The target is the protein component of bacterial ribonuclease P, the enzyme that trims precursor tRNAs. Its site consists of nonpolar side chains on a set of strands, bordered by helices and loops rich in arginine.

Target sequence: MNTENEAEDRRLRRTERLLDGRDYRRVSRKGRRLTSRGFVMLVSPSRETETEQGPQAARLGMSASRRVGNAVTRNRVKRQIREWYRAEKHIIPGGKDYVLIVRRPAAGMSSGEIRQMLSRLIDQMSAKSQAGAVSRR

The starting design is a 72-residue minibinder with three helices: QISKSMMGKFMNAYTAFAAYSEYNGEEEVDFEEFLKKYKKDWAEELKKEYGGADTDGIMKEMLKRFHEFLDQ

Computed backbone of the complex, before any changes:
């Protein structure tokens, strides 16, 4: 029965994040972009790595435009992304902001394929972190 | 023309904006608002790269290319 109050609280947090140009510029300038079939993932350090309540948890944003498919399709893919995130958060590094853009091929993927592609992006991110220092030399 | 570096920066900025738009309950990115914000926030980089030339046209072309990329 208090759904309206919770929605207002969530809008205030979203408004604060959207109004903060430092987050936008940080993600835009420092983000590492990784691509798989069906997805683009942008990963950046969060502005705060720890909070009063402990280490900063990973934050996830997502977007699926009408280019991907109809509303049913878009909502299915977004639901699979959220389920993947909940199931895999133990391997998703904290202290980072993650943003996923859905590409058109994802519309035809099974739930298992979606989760495989998303986990592959996390694996790519981890491998590049290990290799990044070497490639600069 | 549009360098790989500028295209990459544009794709990152769009991605960040799109996610925040979704968080606000928007079903689609407001492309006009995005381009205004990008132009403002990246004004120095655009000036360095293009010397103050037609930045609106350049940004619209980058958006078109990114949409084509998402379609694949």
């Amino acid at each position: 029965m208090n759904t309206e109050n919770e929605a207002e609280d969530r809008r205030l947090r979203r408004t604060e994040r959207l109004l903060d140009g430092r987050d936008y510029r940080r993600v835009s300038r420092k983000g590492r972009r990784l691509t798989s079939r069906g997805f683009v993932m942008l990963v950046s350090p969060s502005r705060e790595t720890e909070t009063e309540q402990g280490p900063q948890a990973a934050r996830l944003g997502m977007s699926a435009s009408r280019r991907v498919g109809n509303a049913v399709t878009r909502n299915r893919v977004k639901r699979q992304i959220r389920e993947w995130y909940r199931a895999e958060k133990h391997i998703i590094p904290g202290g980072k902001d993650y943003v996923l853009i859905v590409r058109r091929p994802a519309a035809g993927m099974s739930s298992g394929e979606i989760r495989q592609m998303l986990s592959r992006l996390i694996d790519q991110m981890s491998a590049k972190s290990q290799a990044g220092a070497v490639s600069r030399r | 023309q549009i360098s790989k570096s500028m295209m990459g920066k544009f794709m990152n900025a769009y991605t960040a904006f799109a996610a925040y738009s979704e968080y606000n309950g928007e079903e689609e990115v407001d492309f006009e608002e995005f381009l205004k914000k990008y132009k403002k926030d990246w004004a120095e980089e655009l000036k360095k790269e293009y010397g103050g030339a037609d930045t609106d046209g350049i940004m619209k072309e980058m958006l078109k290319r990114f949409h084509e990329f998402l379609d694949q």

All the structures here are predicted, and each verdict on binding is computed from them rather than measured. Every mutant is made from the best design so far, called the reference. Target residues are marked as such; all others belong to the binder.

## Mutant 1

Glu28, in a loop, forms a salt bridge with target Arg66, while Leu70 in helix 3 rests on target Ile101. Is Glu28Tyr + Leu70Phe predicted to bind more tightly than the starting design?

No; predicted binding is far weaker. Tyr28 finds no steady partner, and Phe70 moves to target Arg103. Losing the charge pair and the nonpolar contact could both contribute.

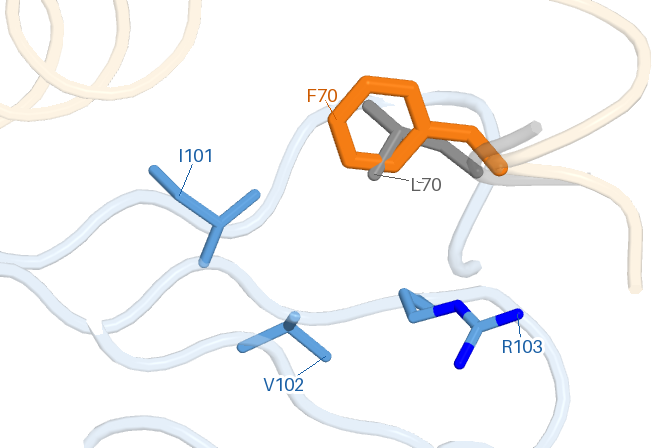
Leu70Phe beside target Ile101 and Arg103, with the old side chain gray, the new one orange and target residues blue. Each close-up shows one of several predicted models, with close polar atoms joined by dashes; the text goes by what most predictions agree on, which may be fewer bonds.

## Mutant 2

Thr15 in helix 1 sits against target Leu42, Val99 and Ile101; Phe34 in helix 2 has no steady target contact. After Thr15Gln + Phe34Tyr, is binding expected to be more or less avid?

Much less avid, the prediction says. Gln15 hydrogen-bonds to target Ser63 but keeps only Ile101 of its old target partners, Tyr34 stays unengaged, and the binder shifts. A longer polar side chain may fit this nonpolar patch poorly.

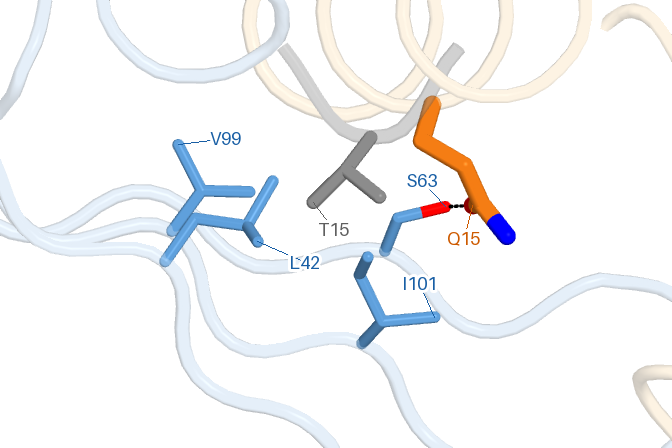
Thr15Gln among target Leu42, Ser63, Val99 and Ile101.

## Mutant 3

Glu45 in helix 2 pairs with target Arg29, and His67 in helix 3 lies against target Arg67. Is Glu45Asp + His67Leu a poorer binder than the reference?

No, it is a better predicted binder and becomes the reference. Asp45 keeps the salt bridge, Leu67 still meets target Arg67, and Glu22 gains contact with target Ser63. Leucine may suit the arginine's hydrocarbon stem, but neither substitution is tested alone.

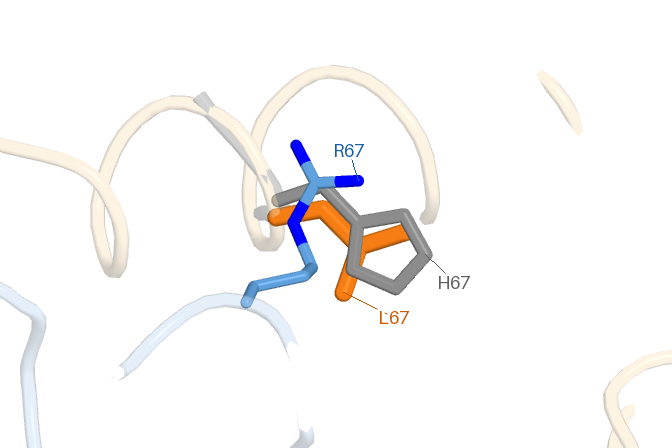
His67Leu next to target Arg67.

## Mutant 4

Tyr20 in helix 1 only grazes target Leu19, and Phe31 in helix 2 has no lasting target contact. Would Tyr20Lys + Phe31His bind better or worse?

Neither; predicted binding is about the same, so the reference stays. Tyr14 gains contact with target Ile101 and Glu28 loses target Ser65. Neither new side chain engages the target, which probably explains the tie.

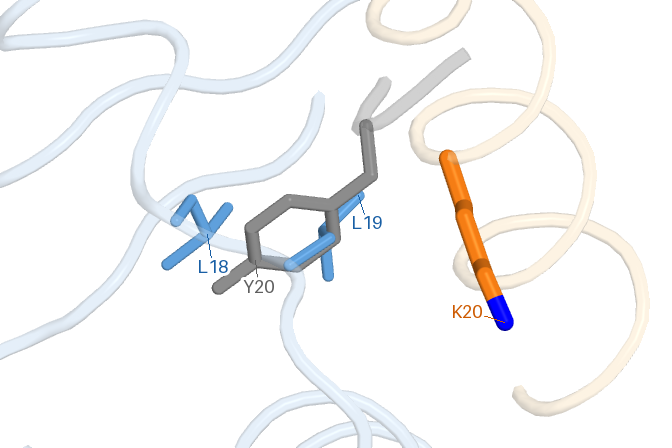
Tyr20Lys with target Leu18 and Leu19.

## Mutant 5

Leu67 leans on target Arg67, and Leu70 on target Ile101. Does Leu67Arg + Leu70Ile bind more tightly?

No; modelled binding is weaker. The binder's new arginine hydrogen-bonds through its backbone to target Arg67, but brings two positive charges close together. Ile70 trades target Ile101 for target Arg103. Repulsion and lost nonpolar packing are both plausible costs.

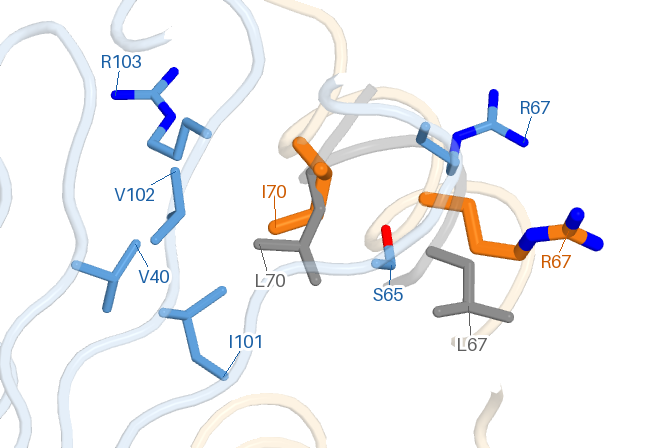
Leu67Arg + Leu70Ile near target Arg67, Ile101 and Arg103.

## Mutant 6

In helix 1, Asn12 hydrogen-bonds to target Arg33 and the backbone of target Ser28 and Gly31, while Ala19 nestles against target Gly61 and Val99. Asp45 pairs with target Arg29. After Asn12Gln + Ala19Asp + Asp45Phe, is binding more or less avid?

Far less avid, as computed. The binder shifts, Gln12 touches target Arg25 and Ser28 without the old hydrogen bonds, and Asp19 and Phe45 hold nothing steadily. Any of the three losses could be responsible.

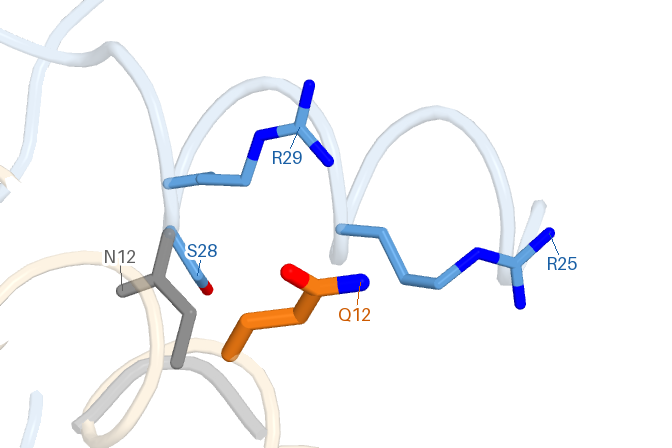
Asn12Gln with target Arg25, Ser28 and Arg29, the old binder overlaid on the new pose.

## Mutant 7

Along helix 1, Phe17 contacts target Tyr24, while Tyr20 and Tyr23 merely brush target Leu19 and Leu18, respectively. Is Phe17Tyr + Tyr20Lys + Tyr23Met a poorer binder?

No, it is predicted to bind better, and all three substitutions enter the reference. Tyr17 has no steady contact, but Lys20 lies against target Gly21 and Tyr24, and Met23 against target Leu19 and Tyr24. Flexible chains may follow this surface better than rings do. Tyr20Lys brought no gain alongside Phe31His, so any benefit from it may depend on its neighbours.

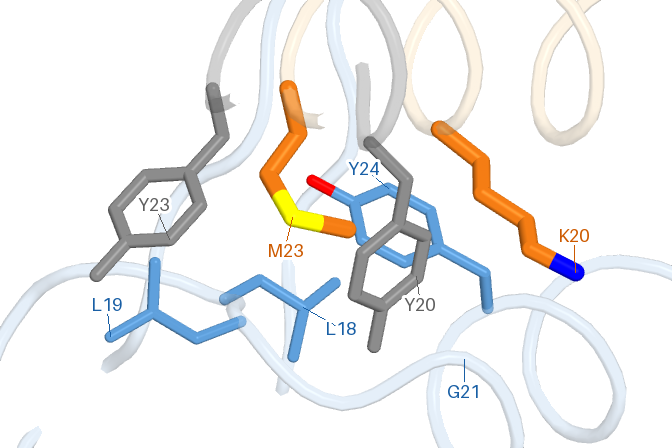
Tyr20Lys + Tyr23Met beside target Leu18, Leu19, Gly21 and Tyr24.

## Mutant 8

Glu28 engages both the side chain and backbone of target Arg66, Ala43 in helix 2 has no steady partner, and Leu67 meets target Arg67. Would Glu28Asp + Ala43Lys + Leu67Tyr bind better or worse?

Much worse in the prediction, with a shifted pose. Asp28 retains a backbone hydrogen bond to target Arg66, but its salt bridge goes to target Arg74. Lys43 stays free, and Tyr67 still touches target Arg67. The acid's reach may matter as well as its charge.

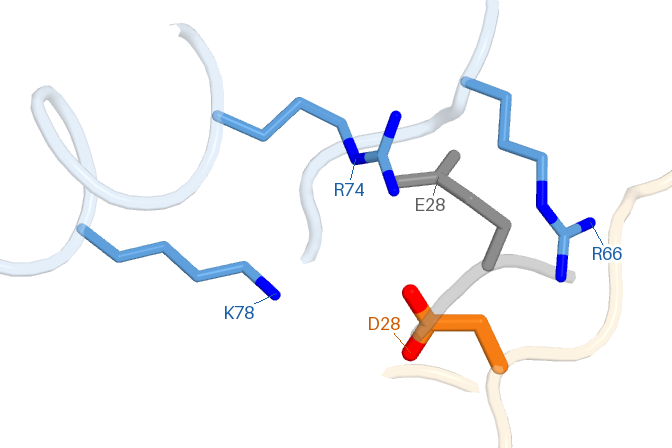
Glu28Asp with target Arg66, Arg74 and Lys78, the old binder overlaid on the new pose.

## Mutant 9

Asn12 bonds to target Gly31 and Arg33, Phe69 in helix 3 fits against target Thr35, Val40 and Arg103, and Leu70 covers target Ile101. Does Asn12Tyr + Phe69Val + Leu70His bind more tightly?

No; computed binding is far weaker. The binder cannot be placed reliably, so its new contacts are unknown. Disturbing polar and nonpolar anchors together is a likely cause.

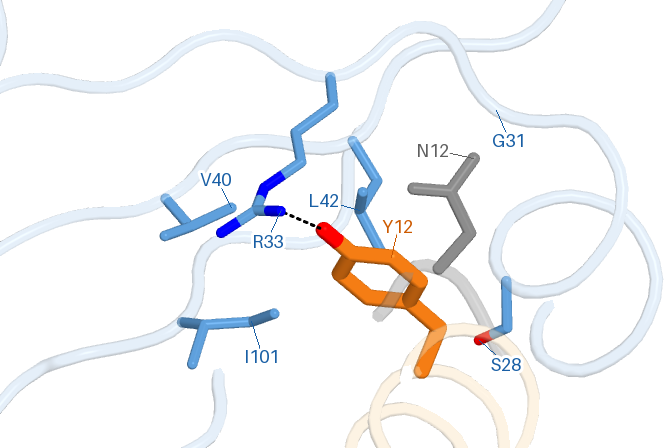
Asn12Tyr with target Ser28, Gly31, Arg33 and Leu42.

## Mutant 10

Ala16 in helix 1 touches target Ser28, Phe69 spans target Thr35, Val40 and Arg103, and the backbone of terminal Gln72 bonds to that arginine. After Ala16Ser + Phe69Leu + Gln72Arg, is binding more or less avid?

Less avid, the model suggests. Ser16 contacts target Tyr24, Leu69 loses target Thr35 and Val40, and Arg72 keeps the backbone bond but puts positive charge near target Arg103. Reduced packing and repulsion may share the blame.

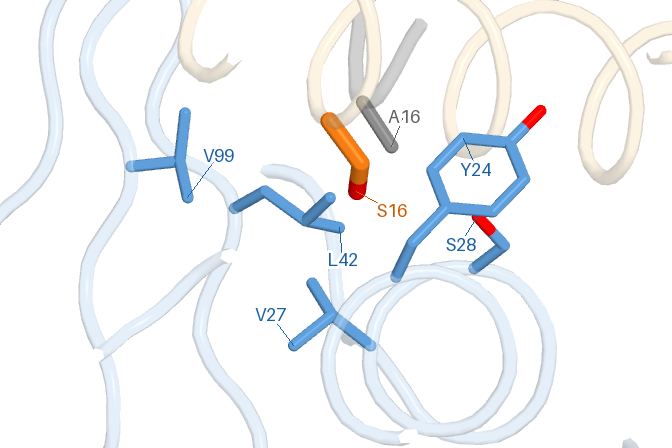
Ala16Ser among target Tyr24, Val27 and Ser28.

## Mutant 11

Glu28 pairs with target Arg66, Asp41 in helix 2 bonds through its backbone to target Arg29, and Asp71 in helix 3 bridges target Arg67 and Arg104. Is Glu28Tyr + Asp41Trp + Asp71Arg a poorer binder?

Yes, a far poorer one by prediction. The pose changes, Tyr28 and Arg71 only skim the target, and Trp41 makes no lasting contact. Removing three acids probably costs much of the attraction to this positive surface.

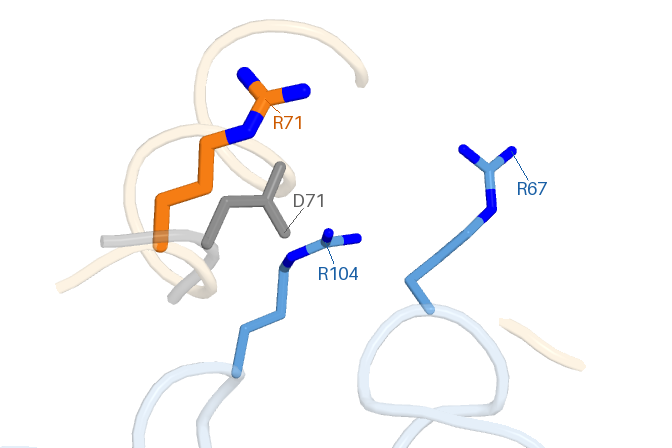
Asp71Arg beside target Arg67 and Arg104.

## Mutant 12

Thr15 contacts target Leu42 and Ile101, Met23 contacts target Leu19 and Tyr24, and Phe69 contacts target Thr35, Val40 and Arg103. Would Thr15Phe + Met23Leu + Phe69Trp bind better or worse?

Far worse, as modelled. Phe15 loses target Leu42, Leu23 swaps target Tyr24 for target Arg17, and Trp69 swaps target Thr35 for target Ile101. The binder shifts, with Gly8 and Met11 releasing target Arg33. Added bulk may keep helix 1 from seating as before.

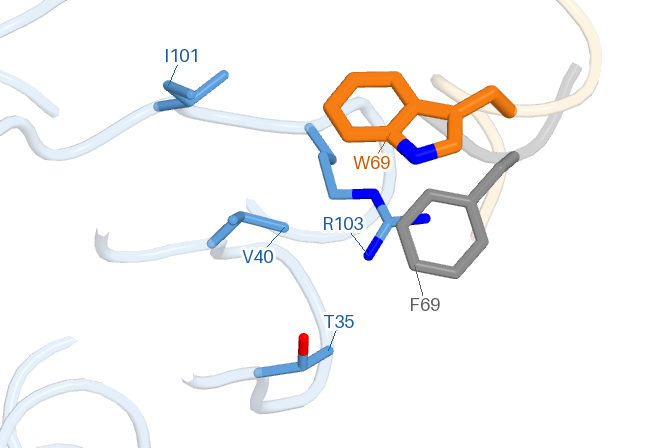
Phe69Trp with target Thr35, Val40, Ile101 and Arg103.

## Mutant 13

Lys20 lies along target Gly21 and Tyr24, and Phe69 against target Thr35, Val40 and Arg103. Does Lys20Arg + Phe69Trp bind more tightly?

No; predicted binding is weaker. Trp69 keeps the same partners, while Arg20 only brushes those of the lysine. Looser packing at position 20 may contribute, though the contacts cannot tell us whether the larger ring also carries a cost.

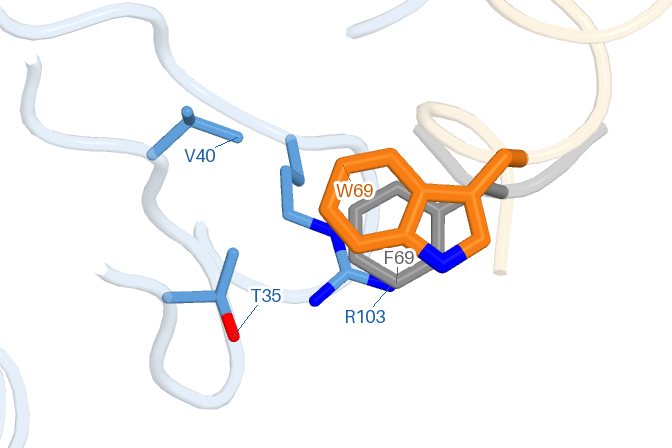
Phe69Trp against target Thr35, Val40 and Arg103.

## Mutant 14

In helix 1, the backbone of Gly8 bonds to target Arg33, and Ala16 touches target Ser28. After Gly8Ala + Ala16Trp, is binding more or less avid?

Less avid, according to the prediction. Ala8 keeps the bond, and Trp16 reaches widely, to target Leu18, Tyr24, Val27, Leu42, Asp97 and Val99. Yet the binder shifts, and Tyr14 and Ala19 lose contacts. The big ring seems to gain its packing at its neighbours' expense.

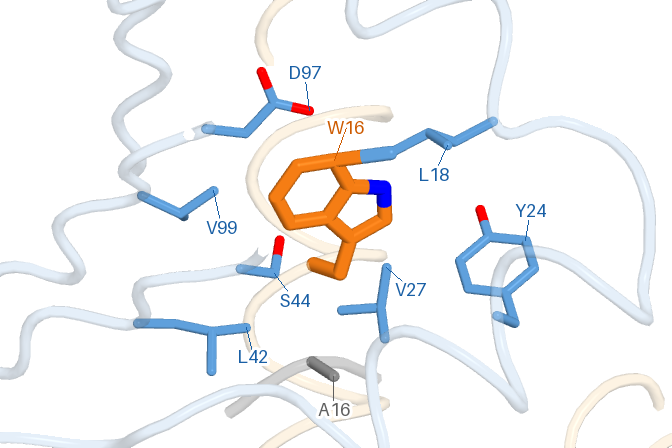
Ala16Trp among target Leu18, Tyr24, Val27, Leu42 and Val99.

## Mutant 15

Ala16 meets target Ser28. Further along helix 1, Glu22 pairs with target Lys78 and hydrogen-bonds to target Ser63 and the backbone of target Ala64. Is Ala16Asp + Glu22His a poorer binder?

Yes, it is predicted to be much poorer, and no trustworthy pose emerges. Aspartate may be costly near nonpolar residues, and histidine is unlikely to replace the glutamate's salt bridge.

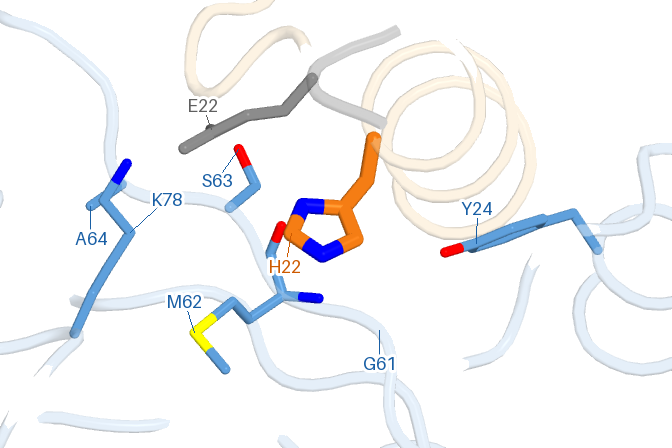
Glu22His near target Ser63, Ala64 and Lys78, the mutant overlaid on the earlier design's pose.

## Mutant 16

Ala18 in helix 1 grazes target Ser63 and Ile101, Trp42 in helix 2 rests on target Arg29, and Leu70 covers target Ile101. Would Ala18His + Trp42Gln + Leu70Glu bind better or worse?

Far worse, by computation, and the placement is too uncertain to read contacts from. Making two hydrophobic side chains polar plausibly removes useful packing.

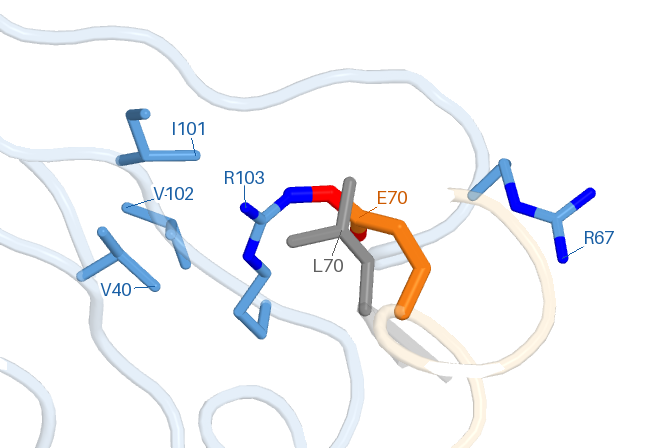
Leu70Glu with target Val40, Arg67, Ile101 and Arg103.

## Mutant 17

Ala13 in helix 1 just reaches target Ser28, and Leu67 rests on target Arg67. Does Ala13Glu + Leu67Asp bind more tightly?

No; expected binding is far weaker. Glu13 forms salt bridges with target Arg25 and Arg29, and Asp67 with target Arg67 and Arg104. However, the pose shifts, Gly8 and Met11 leave target Arg33, and Asn12 loses target Gly31. The new charge pairs may draw the binder out of a better fit.

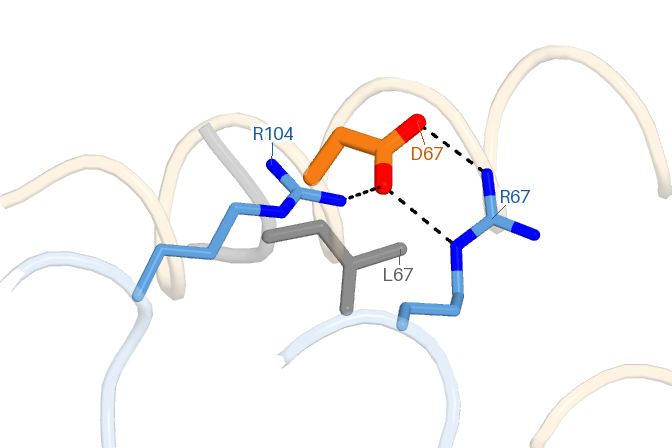
Leu67Asp beside target Arg67 and Arg104.

## Mutant 18

Ala18 skims target Ser63 and Ile101, Ala19 sits against target Tyr24 and Met62, and Lys20 against target Gly21 and Tyr24. After Ala18Val + Ala19Gly + Lys20Arg, is binding more or less avid?

Much less avid in the model. Val18 makes firmer contact with the same partners, but Gly19 hardly reaches the target and Arg20 keeps only target Tyr24. Glu22 and Met23 also lose contacts. Glycine may both leave a gap and loosen the helix, although its effect is not isolated.

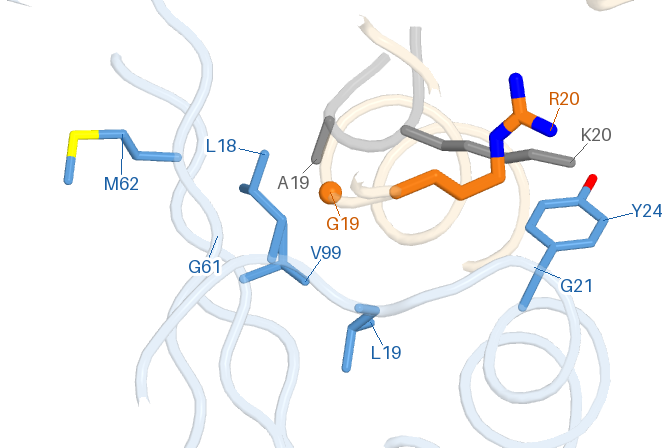
Ala19Gly + Lys20Arg near target Gly21, Tyr24, Gly61 and Met62.

## What this target wants

The best design is mutant 7, carrying Phe17Tyr + Tyr20Lys + Tyr23Met + Glu45Asp + His67Leu. It is predicted to bind far better than the starting design, with a confidently modelled interface.

Final sequence: QISKSMMGKFMNAYTAYAAKSEMNGEEEVDFEEFLKKYKKDWAEDLKKEYGGADTDGIMKEMLKRFLEFLDQ

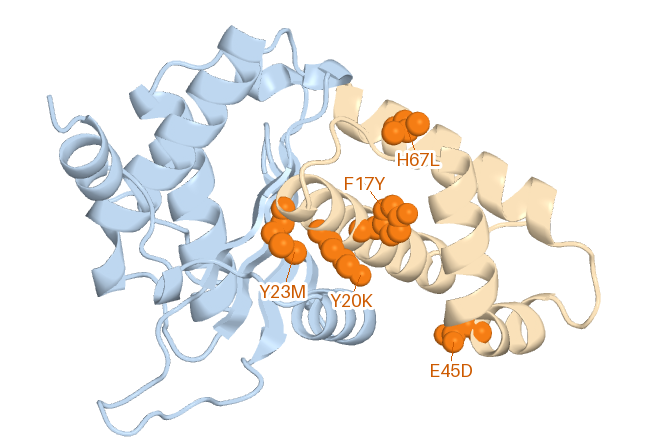
The final complex, with the target pale blue, the binder pale orange and side chains that differ from the start as orange spheres.

Because every mutant combines substitutions, preferences at single positions are inferences. In helix 1, the predictions favor compact side chains at Thr15, Ala16 and Ala19, flanked by polar anchors: Asn12 for target Gly31 and Arg33, and Glu22 for target Ser63, Ala64 and Lys78. Gly8 and Met11 also hold target Arg33, while flexible Lys20 and Met23 cover the surface around target Tyr24.

Elsewhere, they favor acids at Glu28, for target Arg66, and Asp71, for target Arg67 and Arg104. Hydrophobic side chains complete the fit: Trp42 on target Arg29, Leu67 on target Arg67, Phe69 on target Thr35 and Val40, and Leu70 on target Ile101.

The predictions disfavor positive charges near the binder's C-terminus, bulk or charge at the compact positions of helix 1, and polar replacements for the hydrophobic anchors. Even new salt bridges or broader packing fare poorly in these models when they come with a shift that breaks the existing contacts of helix 1.